# Supplementary Note: Sequential Changes to an Antibody Fv Against a Small Ubiquitin-Related Modifier

The target was a small ubiquitin-related modifier (SUMO) from *Plectus sambesii*.

Target sequence: MKCNVIKNLIDQLNKVQISAASQSAPAAAASVATTTIKSGQRSITVKVIDQDGRQIEFQMNYDSKLGRVMTQYAARKGMPVKSLKFSFDGVRVQEEHTPEFFDMEDGDIIEVFHLTEGGCY

Starting antibody Fv, with residues numbered sequentially along each chain: VH: QVQLQQSGPELVRPGASVKISCKASGYTSKSIFMNWVKQRPGQGLEWIGWITLEFGQTKYNEKFKGKATLTVDKSSSTAFMQLSSLTSEDSAVYFCATEKRRYIGYWGQGTTVTVSS VL: DIVMTQAAFSNPVTLGTSASISCRSSKSLEGYRGGRSLYWYLQRPGQSPQLLIYRISKLFSGVPDRFSGSGSGTDFALRISRVEAEDVGVYYCGQSLRGIVTFGTGTKLELK

This is the structural model for those sequences.
Amino acid sequence: MKCNVIKNLIDQLNKVQISAASQSAPAAAASVATTTIKSGQRSITVKVIDQDGRQIEFQMNYDSKLGRVMTQYAARKGMPVKSLKFSFDGVRVQEEHTPEFFDMEDGDIIEVFHLTEGGCY
Amino acid sequence: QVQLQQSGPELVRPGASVKISCKASGYTSKSIFMNWVKQRPGQGLEWIGWITLEFGQTKYNEKFKGKATLTVDKSSSTAFMQLSSLTSEDSAVYFCATEKRRYIGYWGQGTTVTVSS
Amino acid sequence: DIVMTQAAFSNPVTLGTSASISCRSSKSLEGYRGGRSLYWYLQRPGQSPQLLIYRISKLFSGVPDRFSGSGSGTDFALRISRVEAEDVGVYYCGQSLRGIVTFGTGTKLELK
């Protein structure tokens, strides 16, 4: 049962309004965030980009879990991580995944989407 | 060196199902996307889908949803493809192939499926 | 879905001369890793496909350097310098953008 179509539209409109109010910054504005990196291990830069083109860069170990990136992204945006869907090249990212699992390269992009609230009770 | 060993040829009747296997060995990465590819006689390559050996996550070509089902036994490093409701259009060689660095690099020897009316 | 198109036959070539095989995609492969997800395979008669080139232009391990790849956007090419008898077969391009794999229609390389 799909009863959140109106909520989806309202959420998208609110997101557009919020983005417009905050879009005094350049369209490709990037923020750098770093997860913990151990000396001597391969590191990688991963970009997380939302539907508005805003991005945050994360530097992390190649074998570290992307769940840490997902949690840090959500915290920086002030959102519950469960309200977000992360995707790499069409594959949903799960917290146990690693850059190594996806064979990522430096500067690779994870897309993030806002999940709509369900519930029709 | 990565080696992919597929199960032997299958002769089946229309309307039946068949399950073929692909065992992976000699790999050094836990991150393996096992792809399945169809090739009819004298025809090109047609991607069916992939499954990850570690997590069982799948992606299918829409054309093969409902026709093919991909599964994995992680403990034996074996991927399986089941084809259901077989017709003569399903007669083909089916390859398994590993994906590494976002390219399909190592291929199995192929499994011939013949659907005889 | 992205359709990959190739001519069914190359011009027949003389041993030791060069050949070029083209591949066109129905949509630009730019984007994430864009055309970095473009690959070339050779299938010799009776054999499984084998990888030659990945990420448009990178030579796979053990493949002779007389093979090379180029292109961007929607237009890609495989070049073979100094064609040898073992190069006979069908050449496929392939792409894996956004986790969906499609193969080109195949180009048969023939010798004179």
């Amino acid at each position: 049962m799909k009863c959140n179509v109106i909520k989806n539209l309202i959420d998208q409109l609110n997101k557009v309004q919020i983005s417009a109010a905050s879009q005094s910054a350049p369209a490709a504005a990037a923020s750098v965030a770093t997860t913990t990196i151990k000396s001597g291990q391969r590191s990688i830069t991963v970009k997380v980009i939302d539907q508005d083109g805003r991005q945050i860069e994360f530097q992390m170990n190649y074998d570290s879990k992307l769940g840490r990136v997902m949690t840090q992204y959500a915290a920086r945006k002030g959102m519950p991580v469960k309200s977000l869907k992360f995707s790499f090249d069409g594959v949903r990212v799960q917290e146990e995944h690693t850059p190594e699992f996806f064979d990522m390269e430096d500067g690779d992009i994870i897309e993030v989407f806002h999940l709509t609230e369900g519930g029709c009770y | 060196q990565v080696q992919l060993q597929q199960s032997g040829p299958e002769l089946v009747r229309p309307g039946a199902s068949v399950k073929i296997s692909c065992k992976a060995s000699g790999y050094t990465s836990k991150s393996i996307f096992m792809n399945w590819v169809k090739q009819r006689p004298g025809q090109g390559l047609e991607w069916i889908g992939w499954i990850t050996l570690e997590f069982g996550q799948t992606k299918y070509n829409e054309k093969f949803k409902g026709k093919a089902t991909l599964t994995v036994d992680k403990s034996s490093s074996t991927a399986f493809m089941q084809l259901s409701s077989l017709t003569s259009e399903d007669s083909a060689v089916y390859f398994c192939a590993t994906e590494k660095r976002r390219y399909i690099g190592y291929w199995g020897q192929g499994t011939t499926v013949t659907v005889s009316s | 879905d992205i359709v990959m198109t190739q001519a069914a036959f190359s011009n027949p070539v003389t041993l030791g001369t060069s050949a070029s095989i083209s591949c066109r995609s129905s949509k630009s492969l730019e984007g994430y890793r864009g055309g970095r997800s473009l690959y070339w395979y050779l299938q010799r008669p009776g054999q499984s496909p084998q990888l030659l080139i990945y990420r448009i232009s990178k030579l796979f391990s053990g493949v002779p350097d007389r093979f090379s790849g180029s292109g961007s956007g929607t237009d890609f090419a495989l070049r073979i310098s100094r064609v040898e008898a073992e190069d006979v077969g069908v050449y496929y391009c392939g792409q894996s953008l956004r986790g969906i794999v499609t193969f080109g229609t195949g180009t048969k390389l023939e010798l004179k």

The structures and binding effects described here, however plausible, were computed and not measured.

## 1. Leucine in place of heavy-chain Phe55, with threonine in place of heavy-chain Arg101

This variant carried two changes, leucine in place of heavy-chain Phe55 (CDR-H2) and threonine in place of heavy-chain Arg101 (CDR-H3). The predicted change in binding was a decrease, and the starting design remained the incumbent. Phe55 had lain against target Glu96, His97 and Phe101, and Arg101 against target Asp103. The model settled on no reliable placement for either replacement. The pair removed an aromatic ring beside Phe101 and a positive charge beside an acid, which may explain the loss, but the two effects could not be separated.

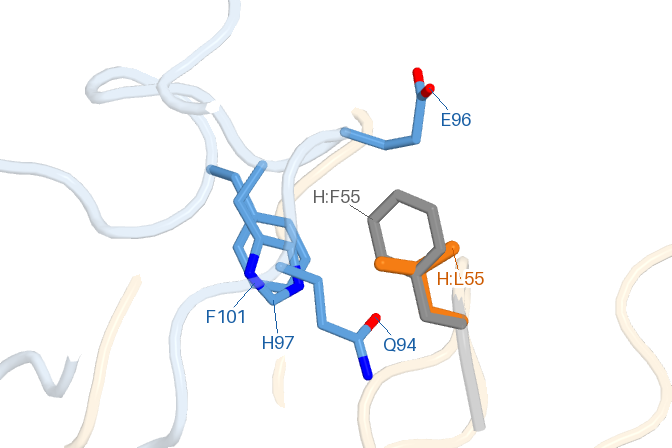
Close-up of leucine in place of heavy-chain Phe55, with the old side chain in gray, the new one in orange and target residues Gln94, Glu96, His97 and Phe101 in blue; the variant is laid onto the earlier design's pose. These views use one predicted model apiece and draw its polar contacts as dashes; some don't hold up in repeat predictions, and the text doesn't count them.

## 2. Tryptophan in place of light-chain Tyr32

With tryptophan in place of light-chain Tyr32, in CDR-L1, the predicted association with the target seemed to hold, at about the incumbent's level. The change was not carried forward. Tyr32 had rested against target Asp89 and Ile109 and hydrogen-bonded to Glu111. Tryptophan gave up that hydrogen bond and lay instead against Phe88, Asp108 and Ile109. A plausible reading is that the larger aromatic surface offset the lost polar contact.

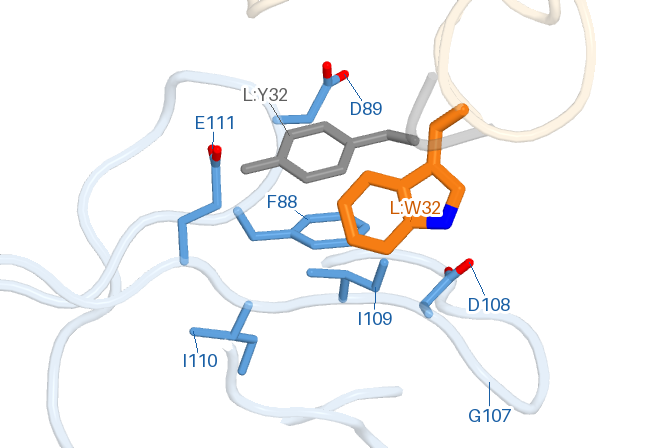
Close-up of tryptophan in place of light-chain Tyr32, with target residues including Phe88, Asp89, Asp108, Ile109 and Glu111.

## 3. Glutamate in place of heavy-chain Gln57

The variant bearing glutamate in place of heavy-chain Gln57, in CDR-H2, was predicted to engage the target more tightly than the incumbent did, and it became the new incumbent. The glutamine side chain had hydrogen-bonded to the backbone of target Arg92; the glutamate hydrogen-bonded to His97 instead. Elsewhere, heavy-chain Phe33 gained contact with target Phe102, and heavy-chain Arg101 formed a salt bridge with target Glu105. The added negative charge probably suited a neighborhood containing a histidine and an arginine.

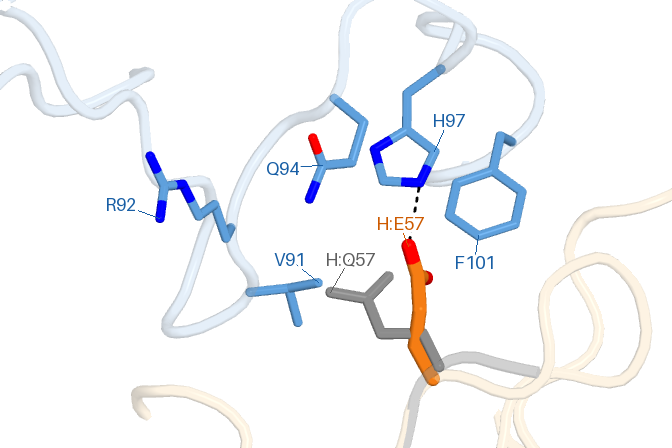
Close-up of glutamate in place of heavy-chain Gln57, with target residues Val91, Arg92, Gln94, His97 and Phe101.

## 4. Glycine in place of heavy-chain Ser31

The notable point about glycine in place of heavy-chain Ser31, in CDR-H1, was that it strengthened the predicted interaction with the target. The change was carried forward. Ser31 had rested against target Phe101, whereas glycine, with no side chain beyond a hydrogen, made only marginal contact there. The salt bridge between heavy-chain Arg101 and target Glu105 also disappeared. The listed contacts therefore did not explain the gain: the variant ranked better while appearing to touch the target less.

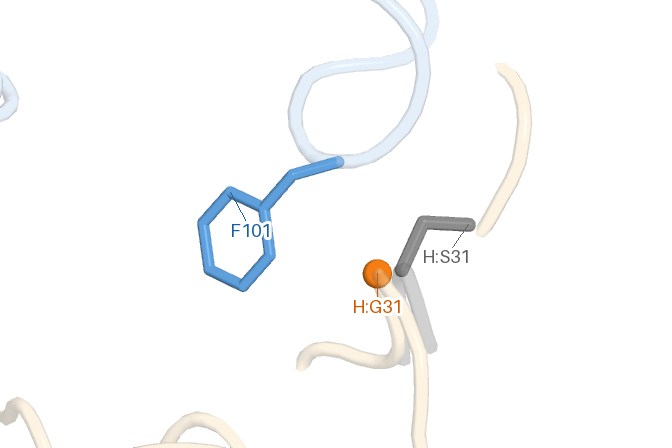
Close-up of glycine in place of heavy-chain Ser31 near target Phe101, with the old binder laid onto the new pose.

## 5. Proline in place of heavy-chain Lys30, with tryptophan in place of light-chain Tyr32

Proline in place of heavy-chain Lys30 (CDR-H1) and tryptophan in place of light-chain Tyr32 (CDR-L1) were introduced together, and the paired substitution enhanced predicted affinity for the target. Both changes entered the incumbent. Lys30 had only grazed target Glu100, while proline lay firmly against it. Tyr32 had by then touched only target Ile109, and tryptophan covered both Phe88 and Ile109. Heavy-chain Lys100 also gained a salt bridge with target Asp103.

The same tryptophan had been roughly neutral on the starting design, which hints that proline, or the combination, mattered. The background had changed since then, however, and proline was not tested alone.

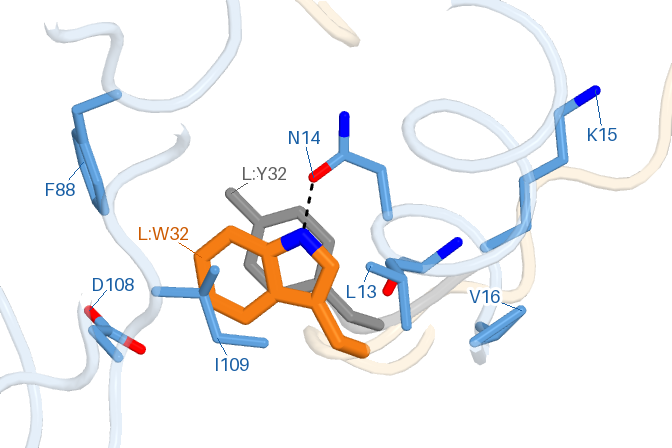
Close-up of tryptophan in place of light-chain Tyr32, with target residues including Phe88, Asp108 and Ile109; the old binder is laid onto the new pose.

## 6. Tyrosine in place of heavy-chain Arg102

For tyrosine in place of heavy-chain Arg102, in CDR-H3, the predicted change in binding was a large decrease, and the incumbent was retained. Arg102 had lain against target Phe88 and formed a salt bridge with Asp89. Tyrosine turned to other partners: its side chain hydrogen-bonded to the backbone of Asp103 and Glu105 and to Asp108, and it rested against Asp103 and Glu105. These new contacts evidently did not compensate in the prediction, perhaps because tyrosine lacks the positive charge that had paired with Asp89.

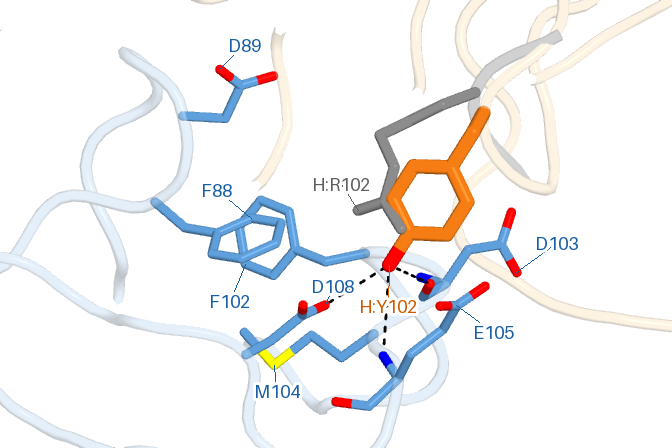
Close-up of tyrosine in place of heavy-chain Arg102, with target residues including Phe88, Asp89, Asp103, Glu105 and Asp108.

## 7. Arginine in place of heavy-chain Glu99

With arginine in place of heavy-chain Glu99, in CDR-H3, the predicted association with the target seemed to deteriorate. The incumbent stood. Glu99 had made no steady contact with the target, whereas the arginine formed a salt bridge with target Asp89. Against that, heavy-chain Lys100 lost its salt bridge with target Asp103. Asp89 already had a positive partner in heavy-chain Arg102, so a second one may have added little.

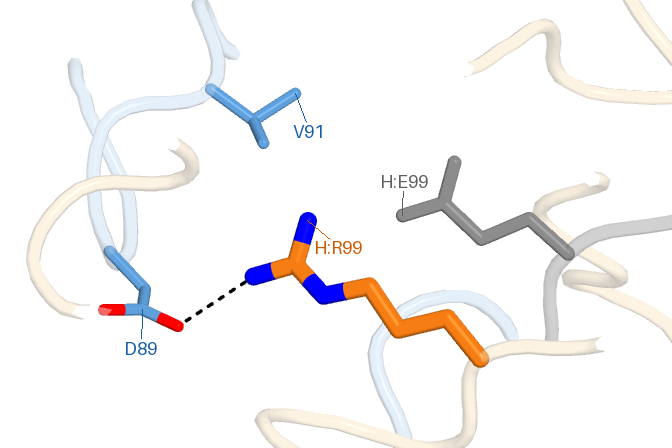
Close-up of arginine in place of heavy-chain Glu99, with target residues Asp89 and Val91.

## 8. Isoleucine in place of heavy-chain Glu54

The variant bearing isoleucine in place of heavy-chain Glu54, in CDR-H2, was predicted to engage the target less tightly than the incumbent did, so the glutamate stayed. Glu54 had made only slight contact with target Phe101, and isoleucine made none that was steady. Heavy-chain Phe33 gained contact with target Phe102, while the salt bridge between heavy-chain Lys100 and target Asp103 was lost. With so little contact at position 54 itself, the cause of the decline remained unclear.

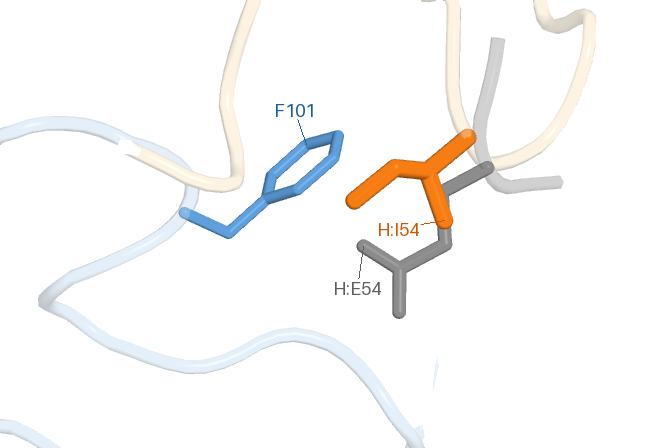
Close-up of isoleucine in place of heavy-chain Glu54, with target residue Phe101.

## 9. Tyrosine in place of heavy-chain Arg102, with valine in place of light-chain Ile100

The thing to note about tyrosine in place of heavy-chain Arg102 (CDR-H3), combined with valine in place of light-chain Ile100 (CDR-L3), was that the pair weakened the predicted interaction with the target. Neither change was kept. Arg102 again lost its contacts with target Phe88 and Asp89, and this time tyrosine only brushed Asp103. Position 100 of the light chain had no steady target contact before or after. Light-chain Arg33 gained contact with Phe88, but the hydrogen bond from the heavy-chain Lys59 side chain to the Gly90 backbone was lost. The missing arginine charge was again a likely contributor, although this pair did not isolate it.

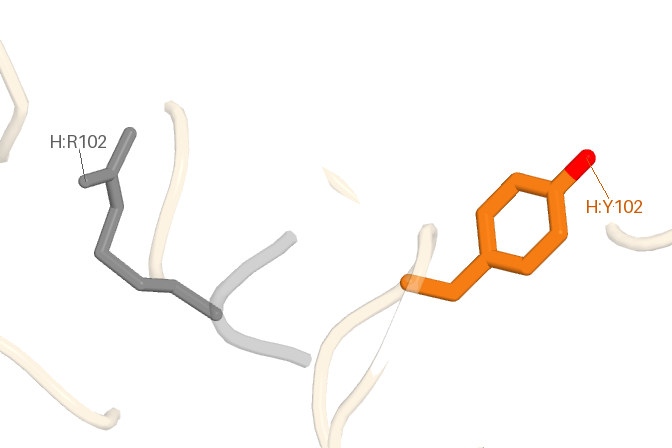
Close-up of tyrosine in place of heavy-chain Arg102, with the old binder laid onto the new pose and no target residue close enough to be drawn.

## 10. Lysine in place of light-chain Arg36

The substitution of lysine for light-chain Arg36, in CDR-L1, was roughly neutral with respect to predicted affinity for the target, and arginine was retained. Arg36 had both rested against target Glu105 and formed a salt bridge with it; lysine kept the salt bridge. Preserving the positive charge probably preserved most of what mattered. The salt bridge between heavy-chain Lys100 and target Asp103 was lost here too, without a clear penalty, so its absence alone was a weak explanation for the declines seen with arginine at heavy-chain position 99 and isoleucine at position 54.

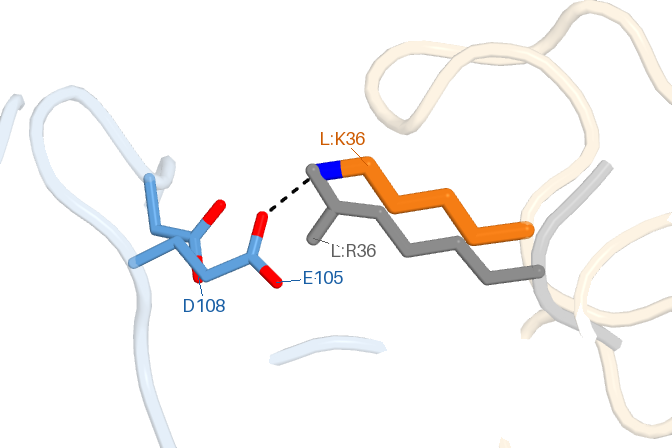
Close-up of lysine in place of light-chain Arg36, with target residues Glu105 and Asp108.

## 11. Aspartate in place of heavy-chain Phe55

For aspartate in place of heavy-chain Phe55, in CDR-H2, the predicted change in binding was a large decrease. The incumbent was unchanged. Phe55 had covered target Glu96, His97 and Phe101, and the model found no dependable position for the aspartate. A small, negatively charged side chain was probably a poor substitute for an aromatic ring beside Phe101, and it also brought like charge toward Glu96.

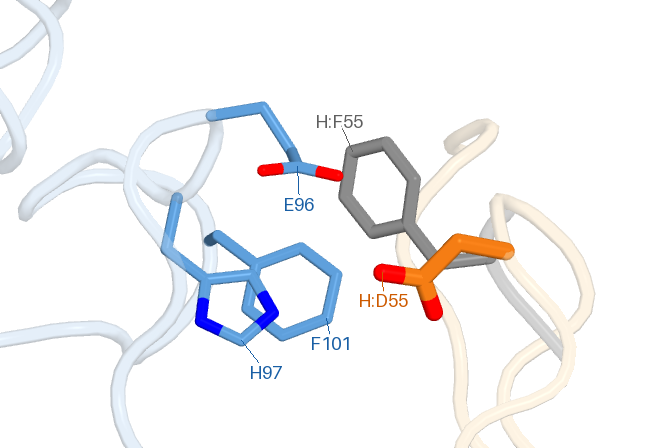
Close-up of aspartate in place of heavy-chain Phe55, with target residues Glu96, His97 and Phe101; the variant is laid onto the earlier design's pose.

## 12. Methionine in place of heavy-chain Phe33

With methionine in place of heavy-chain Phe33, in CDR-H1, the predicted association with the target seemed to deteriorate severely, and phenylalanine was kept. Phe33 had lain against target Phe101. The placement of methionine was too uncertain to interpret in detail. Methionine is also hydrophobic, so the loss may have reflected the missing aromatic ring more than any change in polarity.

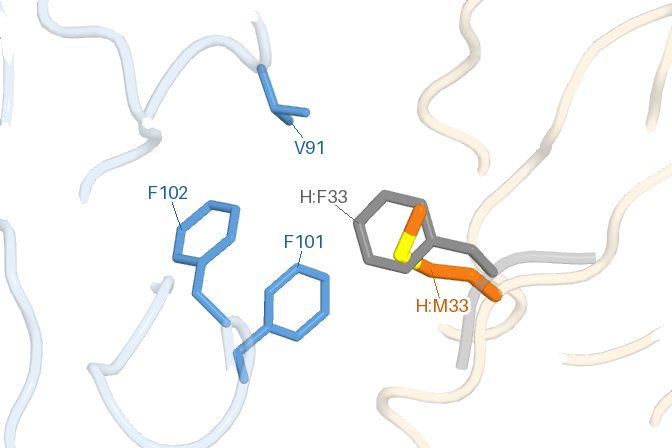
Close-up of methionine in place of heavy-chain Phe33, with target residues Val91, Phe101 and Phe102; the variant is laid onto the earlier design's pose.

## 13. Aspartate in place of light-chain Gly99

The variant bearing aspartate in place of light-chain Gly99, in CDR-L3, was predicted to engage the target far less tightly than the incumbent did, and it was set aside. The backbone-to-backbone hydrogen bond with target Asp89 survived, and aspartate added contact with Gly90 and Val91. Two neighboring hydrogen bonds were lost, however: one from the heavy-chain Lys59 side chain to the Gly90 backbone, and one from the light-chain Arg98 backbone to Asp89. Placing a bulkier, negatively charged residue beside Asp89 was a likely cause.

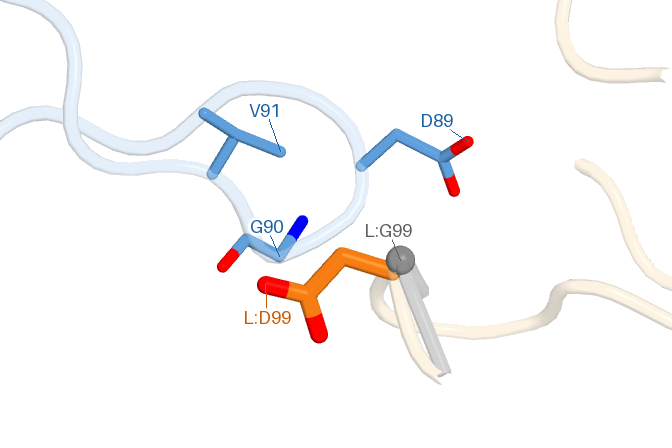
Close-up of aspartate in place of light-chain Gly99, with target residues Asp89, Gly90 and Val91.

## 14. Tyrosine in place of heavy-chain Arg102, with valine in place of light-chain Ser37

The thing to note about tyrosine in place of heavy-chain Arg102 (CDR-H3), paired with valine in place of light-chain Ser37 (CDR-L1), was that together they weakened the predicted interaction with the target. The incumbent kept its place. The tyrosine side chain hydrogen-bonded to the Asp103 backbone and to Asp108, and it lay against Glu105, but the arginine's contacts with Phe88 and Asp89 were gone. So was the salt bridge between heavy-chain Lys100 and Asp103. Position 37 made no steady target contact with either residue. The result was consistent with a need for positive charge opposite Asp89, though the pairing left valine's share unknown.

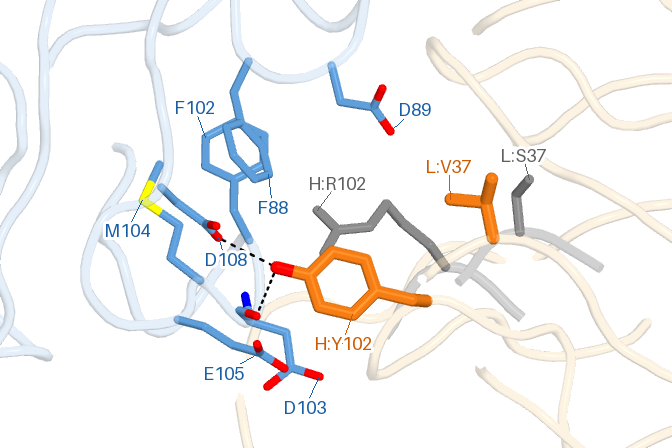
Close-up of tyrosine in place of heavy-chain Arg102 and valine in place of light-chain Ser37, with target residues including Phe88, Asp89, Asp103, Glu105 and Asp108.

## 15. Arginine in place of light-chain Leu59

The substitution of arginine for light-chain Leu59, in CDR-L2, was about neutral with respect to predicted affinity for the target, and it was not adopted. Neither residue made steady contact with the target, which fits the small effect. Light-chain Arg33 gained contact with target Phe88, without any clear predicted benefit.

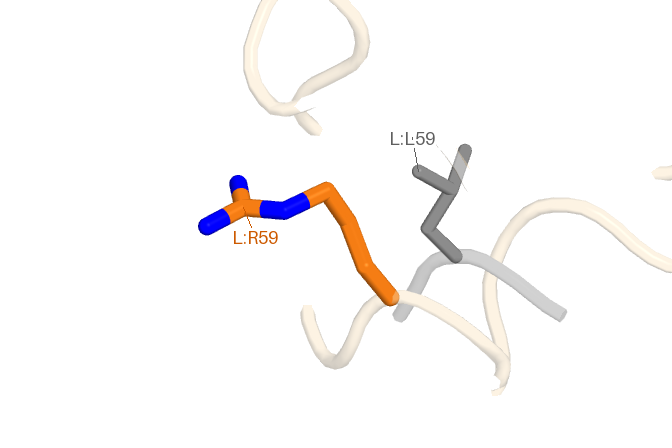
Close-up of arginine in place of light-chain Leu59, with no target residue close enough to be drawn.

## The best design

The best design was the incumbent established by the paired proline and tryptophan variant. It carried proline at heavy-chain position 30, glycine at 31 and glutamate at 57, with tryptophan at light-chain position 32. It ranked far better than the starting design in the predictions, and its modelled interface was held with moderate confidence.

Final sequence: VH: QVQLQQSGPELVRPGASVKISCKASGYTSPGIFMNWVKQRPGQGLEWIGWITLEFGETKYNEKFKGKATLTVDKSSSTAFMQLSSLTSEDSAVYFCATEKRRYIGYWGQGTTVTVSS VL: DIVMTQAAFSNPVTLGTSASISCRSSKSLEGWRGGRSLYWYLQRPGQSPQLLIYRISKLFSGVPDRFSGSGSGTDFALRISRVEAEDVGVYYCGQSLRGIVTFGTGTKLELK

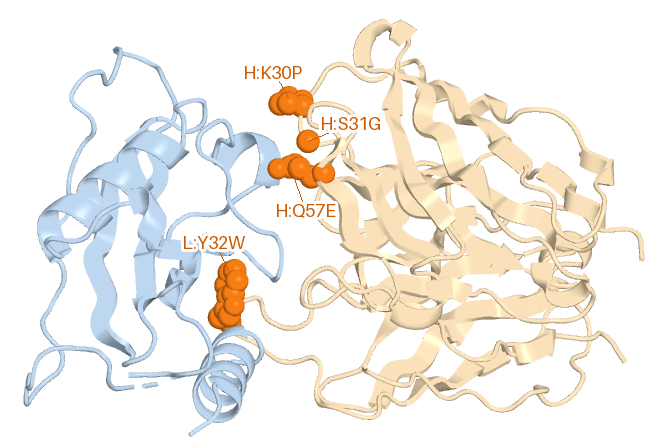
The whole final complex, with the target in pale blue, the binder in pale orange and the side chains that differ from the start as orange spheres.

## What this target wants from a binder

The predictions favored aromatic side chains against the target's exposed hydrophobic residues. Phenylalanine at heavy-chain positions 33 and 55 met Phe101; methionine at 33 and aspartate at 55 were both strongly disfavored, and leucine at 55 fell short in a paired variant. Tryptophan at light-chain position 32 covered Phe88 and Ile109, but it was neutral alone and part of a gain only alongside proline at heavy-chain position 30.

The predictions also favored positive charge opposite the target's acids. Arginine at heavy-chain position 102 paired with Asp89, and tyrosine there ranked worse in all three variants that carried it. At light-chain position 36, arginine and lysine served about equally well against Glu105. More positive charge was not automatically better, as arginine at heavy-chain position 99 showed.

Glutamate was favored at heavy-chain position 57, near His97, and glycine at position 31, though the contacts did not explain the latter. Glycine was also favored at light-chain position 99, where aspartate crowded Asp89. Above all, the predictions advised against placing acidic side chains beside the target's own acids, and against counting new contacts as proof of a better fit.